Side-chain recognition between a minibinder and an IrrE N-terminal-like domain

Target, an IrrE N-terminal-like domain-containing protein from Lactococcus: MGDNGLDIDEYLIENNIPIIWAPVDYFERGSYIPICDEFPNGAIIVRLGMSSHETRYTKIHETTHISEGAQILELNFSSKHSKNEFIANSAIIREEVPRFIEENENCLEYATAARLCERLSLDYDTYYDIAKEEIEDYVGKNYGVYPHFRLWGW

Starting 93-residue minibinder: DEDIGEDGEEYLRRLRAKRKKNKIKRLLELIIRNLENGDYEAAKIYALILFLLSLTAPDADKATPYIKKAKSAAKTNDFPSAYSYARQALEVL

Structure prediction before any mutation:
Amino acid sequence: MGDNGLDIDEYLIENNIPIIWAPVDYFERGSYIPICDEFPNGAIIVRLGMSSHETRYTKIHETTHISEGAQILELNFSSKHSKNEFIANSAIIREEVPRFIEENENCLEYATAARLCERLSLDYDTYYDIAKEEIEDYVGKNYGVYPHFRLWGW
Amino acid sequence: DEDIGEDGEEYLRRLRAKRKKNKIKRLLELIIRNLENGDYEAAKIYALILFLLSLTAPDADKATPYIKKAKSAAKTNDFPSAYSYARQALEVL
Repeated sequence: MGDNGLDIDEYLIENNIPIIWAPVDYFERGSYIPICDEFPNGAIIVRLGMSSHETRYTKIHETTHISEGAQILELNFSSKHSKNEFIANSAIIREEVPRFIEENENCLEYATAARLCERLSLDYDTYYDIAKEEIEDYVGKNYGVYPHFRLWGW
Repeated sequence: DEDIGEDGEEYLRRLRAKRKKNKIKRLLELIIRNLENGDYEAAKIYALILFLLSLTAPDADKATPYIKKAKSAAKTNDFPSAYSYARQALEVL
């Protein structure tokens, strides 16, 4: 799934998950098609005209819905739908943190949860805690610093 | 969230149905707009997407026959019929 040799396009091919490319005026970045007769492993919808960065994250996000939601159709899950969206976006946060920190390694105080959420176009109030936790875990593990304790505005 | 009770589950069920119905409406509007603009390939793609998404939207059952007809008409390049069926789907949605 990450940049370290795991390619989302290879994953989609290996798992027989087709991409339906939506025109540029589609109202959202992507969607997914649950497992059905026409798509026995599901399918993802990805809007054309996005940057390669946004396209890659959209592919990951929608594919995560399928991989985690292979059993969504079997659940009475209006709250599960919200939970599945949270899981998918949390996966994007985890995948992006190393790159985000590396780009800010010269001033880690700028690598805040707010800036990460903004970068990923994610609602800050919903994702603040997971973004902060993932940033802190990565920084602590790789830089031996925990600046979040002194930066209340993360 | 599993423990939100019967009233909470019913509220979330209604919210989810409303969101799905709104998405179907917006896809129908995209089909119509692209047909009016002569972007027939975009209209075909949206008709397919709409059909696939309607398979998991039982609350749109009145519109489903028209959605199927719009997708079939678009696939065979019968764009006047696709336009008419998409508008009929909107009316009963």

The site combined a nonpolar strand surface (target Ile20, Ala22, Ile33 and Ile45) with a loop carrying target Pro23, Asp25, Tyr26, Phe27 and Glu28. The binder's first helix lay along the loop, and its second reached from Pro23 across the strands. All structures and binding outcomes here are computed predictions, not assay results. Each variant was compared with the template, the best design up to that point, and every swap refers to the binder.

1. Introduced into the template, Tyr46Thr + Leu52Ile produced a large loss in predicted binding. Binder Tyr46 had packed against the target loop and hydrogen-bonded to Asp25 and the backbone of Pro23 and Tyr26, while binder Leu52 had rested on target Ile33 and Phe39. The variant could not be placed reliably. Threonine probably lacked tyrosine's reach, although either swap could have contributed.

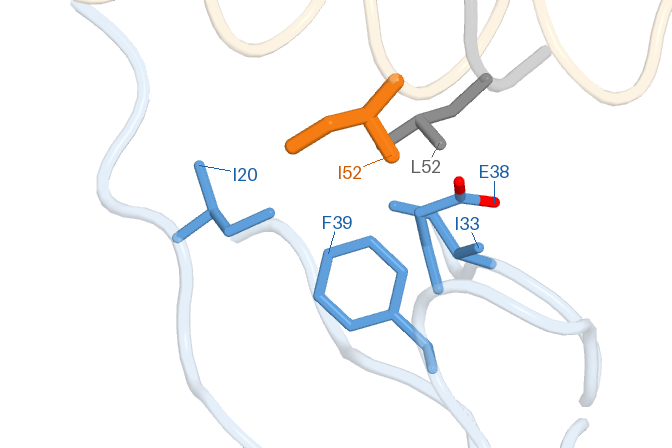
Leu52Ile near target Ile33 and Phe39, with the old side chain gray, the new one orange and target residues blue. Throughout, dashed lines are the polar contacts of just the one model drawn; a bond that most other predictions lack is treated as absent in the text.

2. In the calculations, Arg13Tyr + Arg26Glu + Tyr46Leu appeared to compromise binding. Binder Leu46 still packed on target Pro23 and Tyr26 but lost the hydrogen bonds, and the pose shifted. Binder Glu26 kept arginine's contact with target Phe27, and position 13 had no steady partner. The missing tyrosine hydroxyl was therefore the likeliest cause.

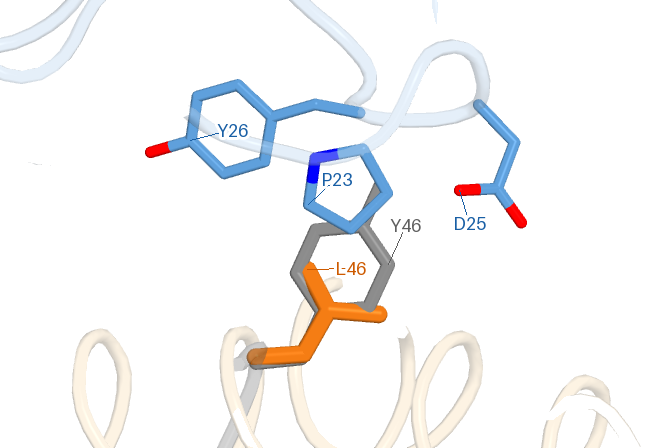
Tyr46Leu beside target Pro23, Asp25 and Tyr26, with the old binder superposed on the new pose.

3. With Asp1Asn + Leu27Arg + Tyr46Leu in place, the binder was predicted to bind far worse. Position 46 again lost its hydrogen bonds, while position 1 stayed out of contact. Binder Arg27 traded leucine's packing on target Tyr26 and Phe27 for a hydrogen bond to Tyr26 and a salt bridge to Glu28. The pose moved, and these polar links apparently did not compensate.

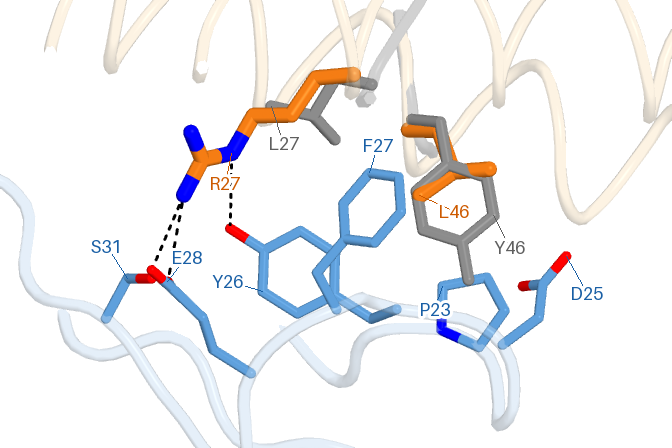
Tyr46Leu and Leu27Arg beside the target loop from Pro23 to Glu28.

4. Arg16His + Arg33His produced no net change in computed binding. Neither arginine had held a steady contact, and of the histidines only binder His33 grazed the target, at Asp25. Despite a shift in pose, these first-helix positions seemed to contribute little.

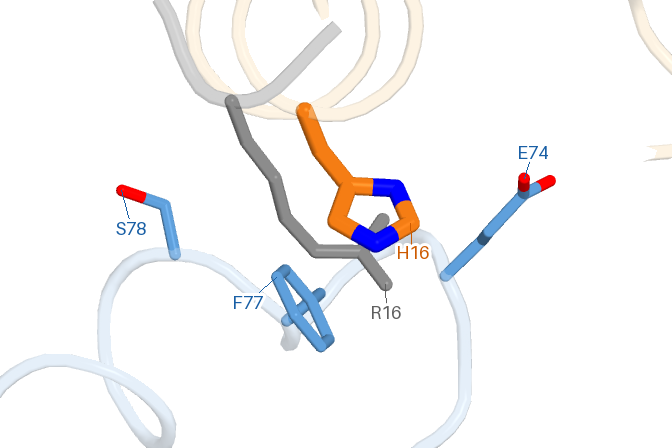
Arg16His near target Glu74, Phe77 and Ser78.

5. Leu12Gln + Leu53Phe appeared to boost predicted binding, and the variant became the template. Binder Leu53 had packed on target Ile33, whereas the broader phenylalanine ring also reached target Ile45. Binder Gln12 brushed target Ser78, and binder Ile49 lost contact with target Ala22. Fuller coverage of the nonpolar strands plausibly explained the gain, though the swaps were not separated.

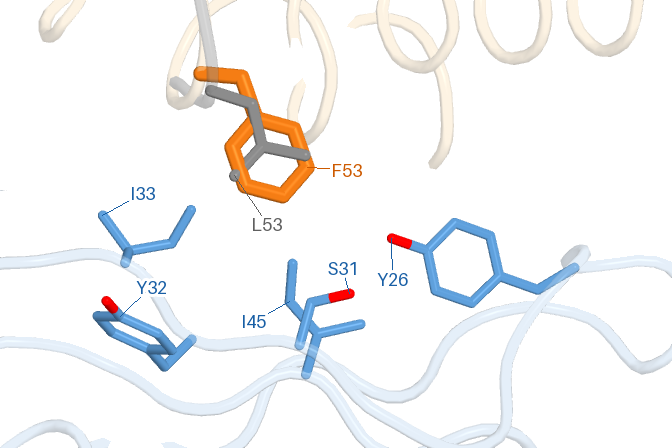
Leu53Phe near target Ile33 and Ile45.

6. With Lys23Trp + Ile49Phe, modelled binding was much weaker, and no dependable pose emerged. Binder Lys23 had packed on target Phe27 and formed a salt bridge with Glu28, which tryptophan could not do. Binder Ile49 had fitted against target Ile20 and Ile45, where a ring may have been too bulky.

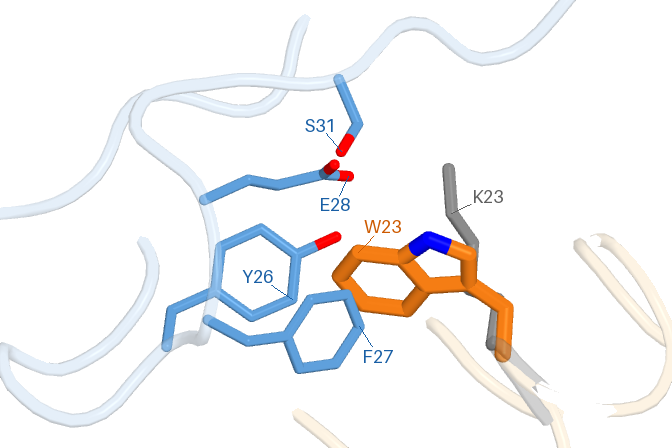
Lys23Trp near target Phe27 and Glu28, with the variant superposed on the earlier pose.

7. Introduced into the template, Ile45His + Ile49Val produced a large predicted loss, with the binder's position left uncertain. Binder Ile45 had covered target Pro23, a nonpolar ring probably ill suited to histidine. Valine at binder position 49 may also have fallen short of target Ile20 and Ile45.

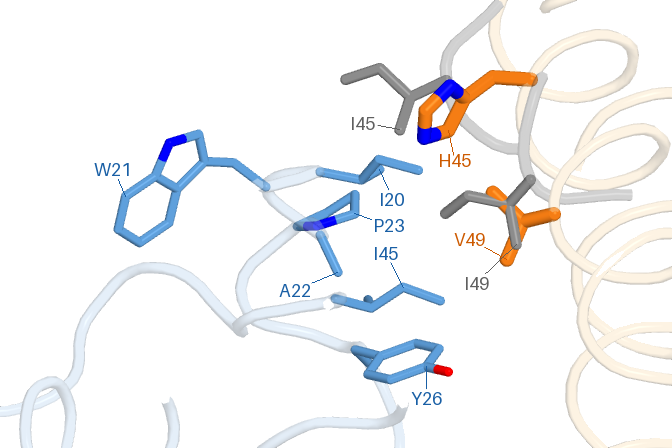
Ile49Val and Ile45His near target Ile20, Pro23 and Ile45.

8. Lys23Glu + Leu27His + Phe53Leu appeared to compromise computed binding severely. Binder Glu23 lost the packing on target Phe27 and the salt bridge to Glu28, whose charge it now shared, and only skimmed Ser31. Binder Leu53 held target Ile33 but not target Ile45. Binder His27 kept its packing and added a hydrogen bond to target Tyr26, making the other swaps the likelier liabilities.

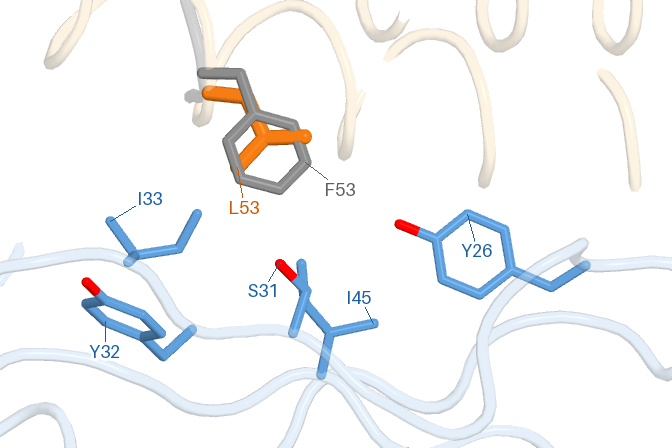
Phe53Leu near target Tyr26, Ile33 and Ile45.

9. With Leu50Ala + Leu55Gln in place, the binder was predicted to bind better, and both swaps were carried forward. Binder Leu55 had just touched target Glu38, but neither new residue made a steady contact. The contacts did not explain the improvement.

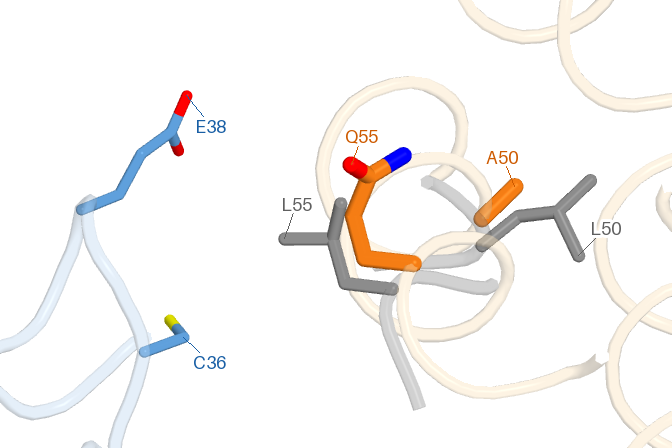
Leu55Gln and Leu50Ala, with target Cys36 and Glu38.

10. Leu15Met + Arg19Lys + Glu91Ala produced no net change in predicted binding. Binder Arg19 had made only a glancing contact with target His81, which lysine gave up, and the other positions had no steady partners before or after. The template was retained.

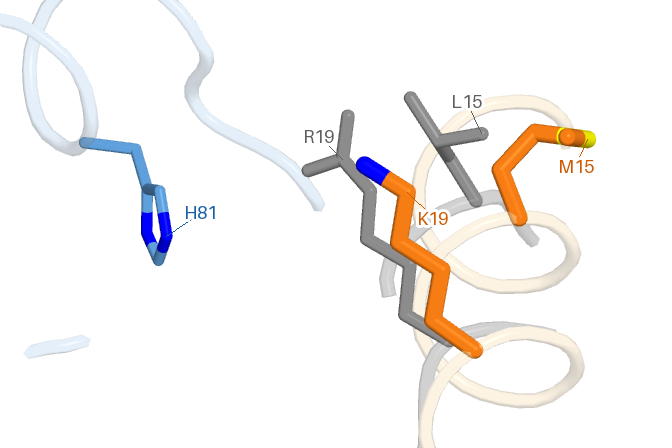
Arg19Lys and Leu15Met, with target His81.

11. In the model, Gln12Arg + Arg26Phe + Ile45Asn appeared to weaken binding greatly. Binder Gln12 had packed on target Ser78 in this template, but arginine did not, and the pose shifted. Binder Phe26 stayed on target Phe27, and binder Asn45 on target Pro23. Contact alone was perhaps insufficient, since an amide pressed against proline sheds water without gaining a hydrogen bond from the ring.

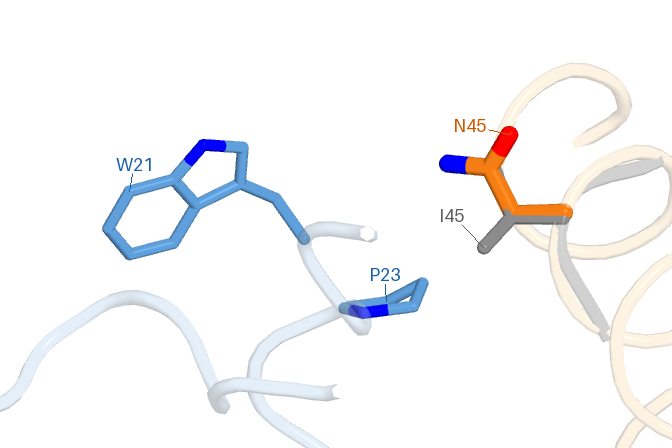
Ile45Asn beside target Trp21 and Pro23, with the old binder superposed on the new pose.

12. With Arg13Leu + Ile45Ser + Leu52Ile, predicted binding was worse. Binder Ser45 still met target Pro23, binder Ile52 still met target Ile33 and Phe39, and position 13 remained unengaged. Binder Leu30, however, slipped off target Asp25 and Tyr26. Another polar residue against the proline was a plausible cause, as was isoleucine's branching close to the helix backbone at position 52.

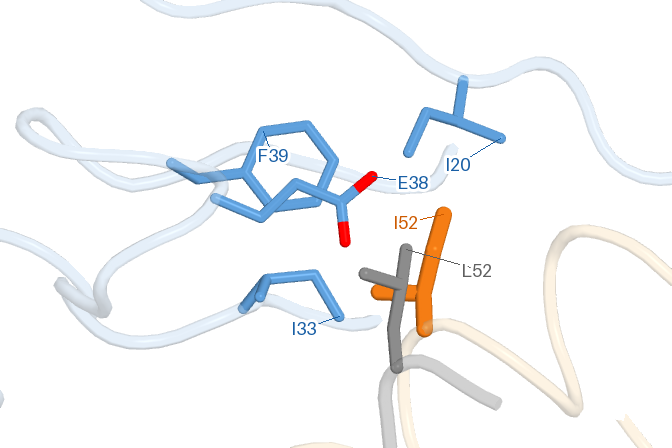
Leu52Ile near target Ile20, Ile33 and Phe39.

13. Introduced into the template, Leu27Ala + Ile45Val + Leu52Gly produced a gain in predicted binding, and all three were kept. Binder Val45 preserved nonpolar contact with target Pro23, while binder Ala27 only grazed target Phe27 and binder Gly52 only grazed Ile33 and Phe39. Elsewhere, binder Leu48 gained target Ile20, binder Ile49 gained target Tyr26, and binder Gln12 hydrogen-bonded to the backbone of target Phe77, though binder Phe53 left target Ile33. The smaller side chains may have let the helices settle more favorably.

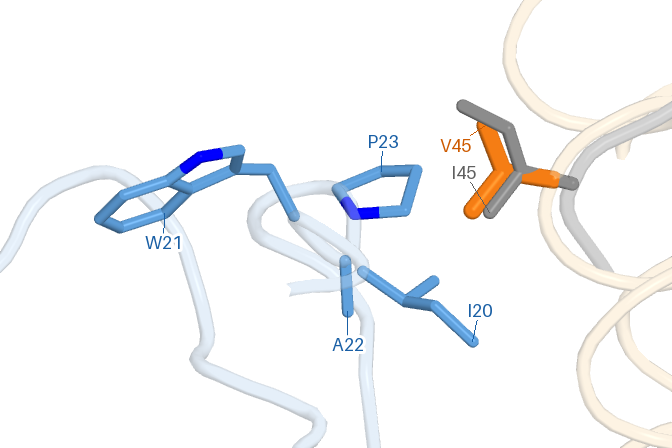
Ile45Val beside target Ile20, Trp21, Ala22 and Pro23.

14. Arg19Asn + Arg26Trp appeared to be neutral in the predictions and was not adopted. Binder Asn19 lost arginine's packing on target His81, while binder Trp26 maintained contact with target Phe27. Every residue tried at position 26 reached that ring, and tryptophan offered no evident advantage.

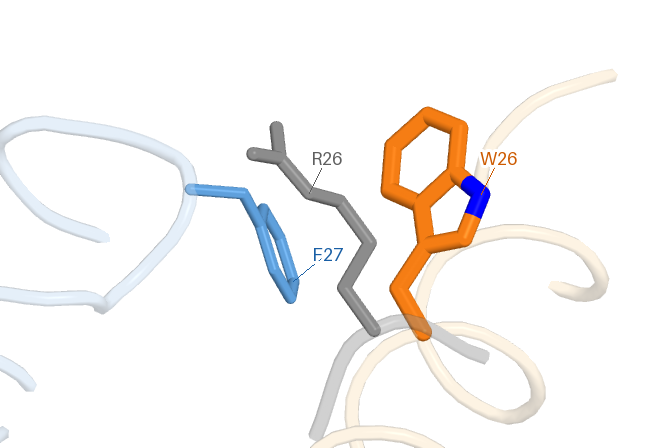
Arg26Trp beside target Phe27, with the old binder superposed on the new pose.

15. With Arg16Leu + Lys20Leu in place, the binder was expected to bind about the same. Binder position 16 exchanged target Leu75 for Phe77 and His81, but binder Gln12 lost its hydrogen bond to the Phe77 backbone. Binder position 20 gave up a faint contact with target Pro34. These changes may have cancelled, and the template stood.

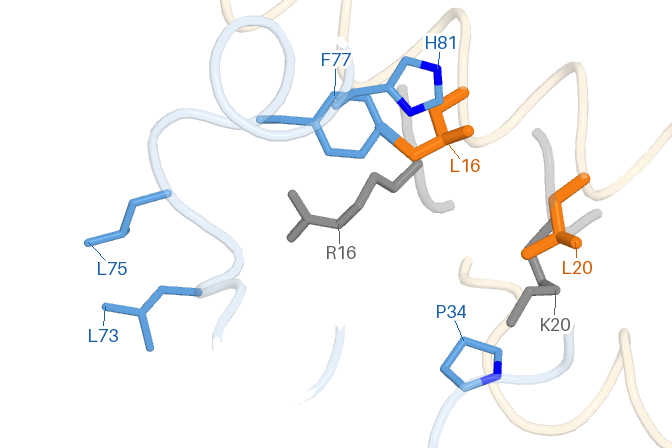
Arg16Leu and Lys20Leu, with target Pro34, Leu75, Phe77 and His81.

16. Ile49Phe + Phe53Trp produced a large loss in computed binding. Binder Phe49 added target Ala22 to its contacts. Binder Trp53 left target Ser31, kept target Ile45, reached Tyr26 and Ile33, and hydrogen-bonded to the Tyr32 backbone. Yet binder Tyr46 lost its hydrogen bond to the backbone of target Pro23, and binder Leu30 left target Tyr26. The larger rings may have wedged the binder away from the loop.

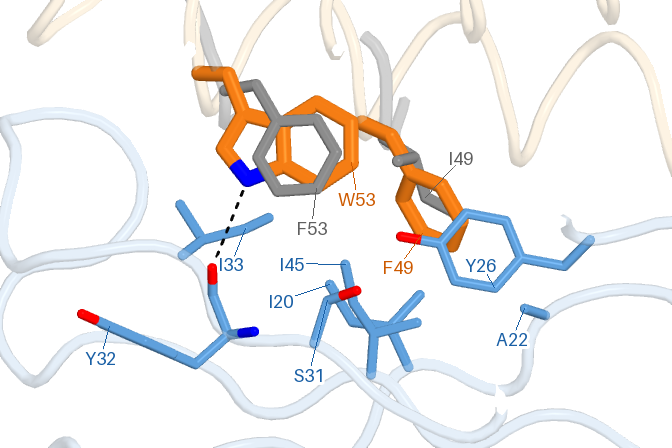
Phe53Trp and Ile49Phe among target Ile20, Ala22, Tyr26, Tyr32, Ile33 and Ile45.

Variant 13 was the best design overall, with a confidently modelled interface and far better predicted binding than the start. It carried Leu12Gln + Leu27Ala + Ile45Val + Leu50Ala + Leu52Gly + Leu53Phe + Leu55Gln.

Final sequence: DEDIGEDGEEYQRRLRAKRKKNKIKRALELIIRNLENGDYEAAKVYALIAFGFSQTAPDADKATPYIKKAKSAAKTNDFPSAYSYARQALEVL

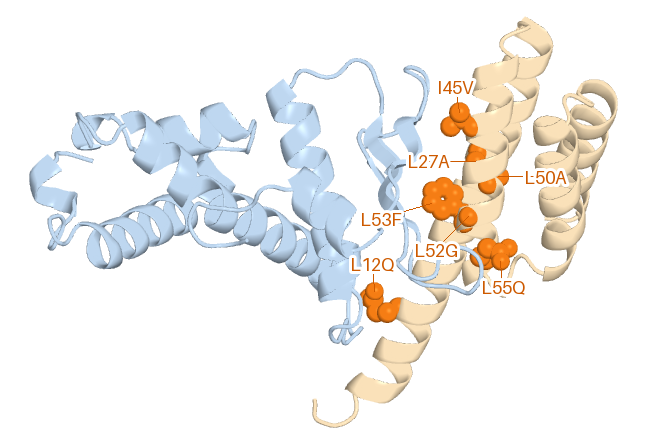
The final complex, with the target pale blue, the binder pale orange and side chains that differ from the start as orange spheres.

Because swaps always came in groups, the preferences at single positions remained inferences. At the target loop, the predictions favored binder Tyr46 for both packing and hydrogen bonding, Lys23 opposite target Glu28, and a compact nonpolar residue such as Val45 on target Pro23. Binder Leu30 on target Tyr26 and Phe27, and binder Asn34 bonded to target Asp25, completed that patch. Over the target's strands, they favored binder Ile49 and Phe53, supported by Leu48, with little bulk needed at binder position 52 or, by the loop, at 27. At the edges, binder Gln12 lay along target Leu75 to Ser78, and binder Phe51 and Gln55 met target Glu38, while binder positions 16, 19 and 26 tolerated change.

The predictions disfavored variants that replaced binder Tyr46 or Lys23, put a polar residue at binder position 45, or changed the side-chain size at 49 or 53 from isoleucine and phenylalanine. They favored a nonpolar surface sized to the target's strands that left the hydrogen bonds to its loop intact.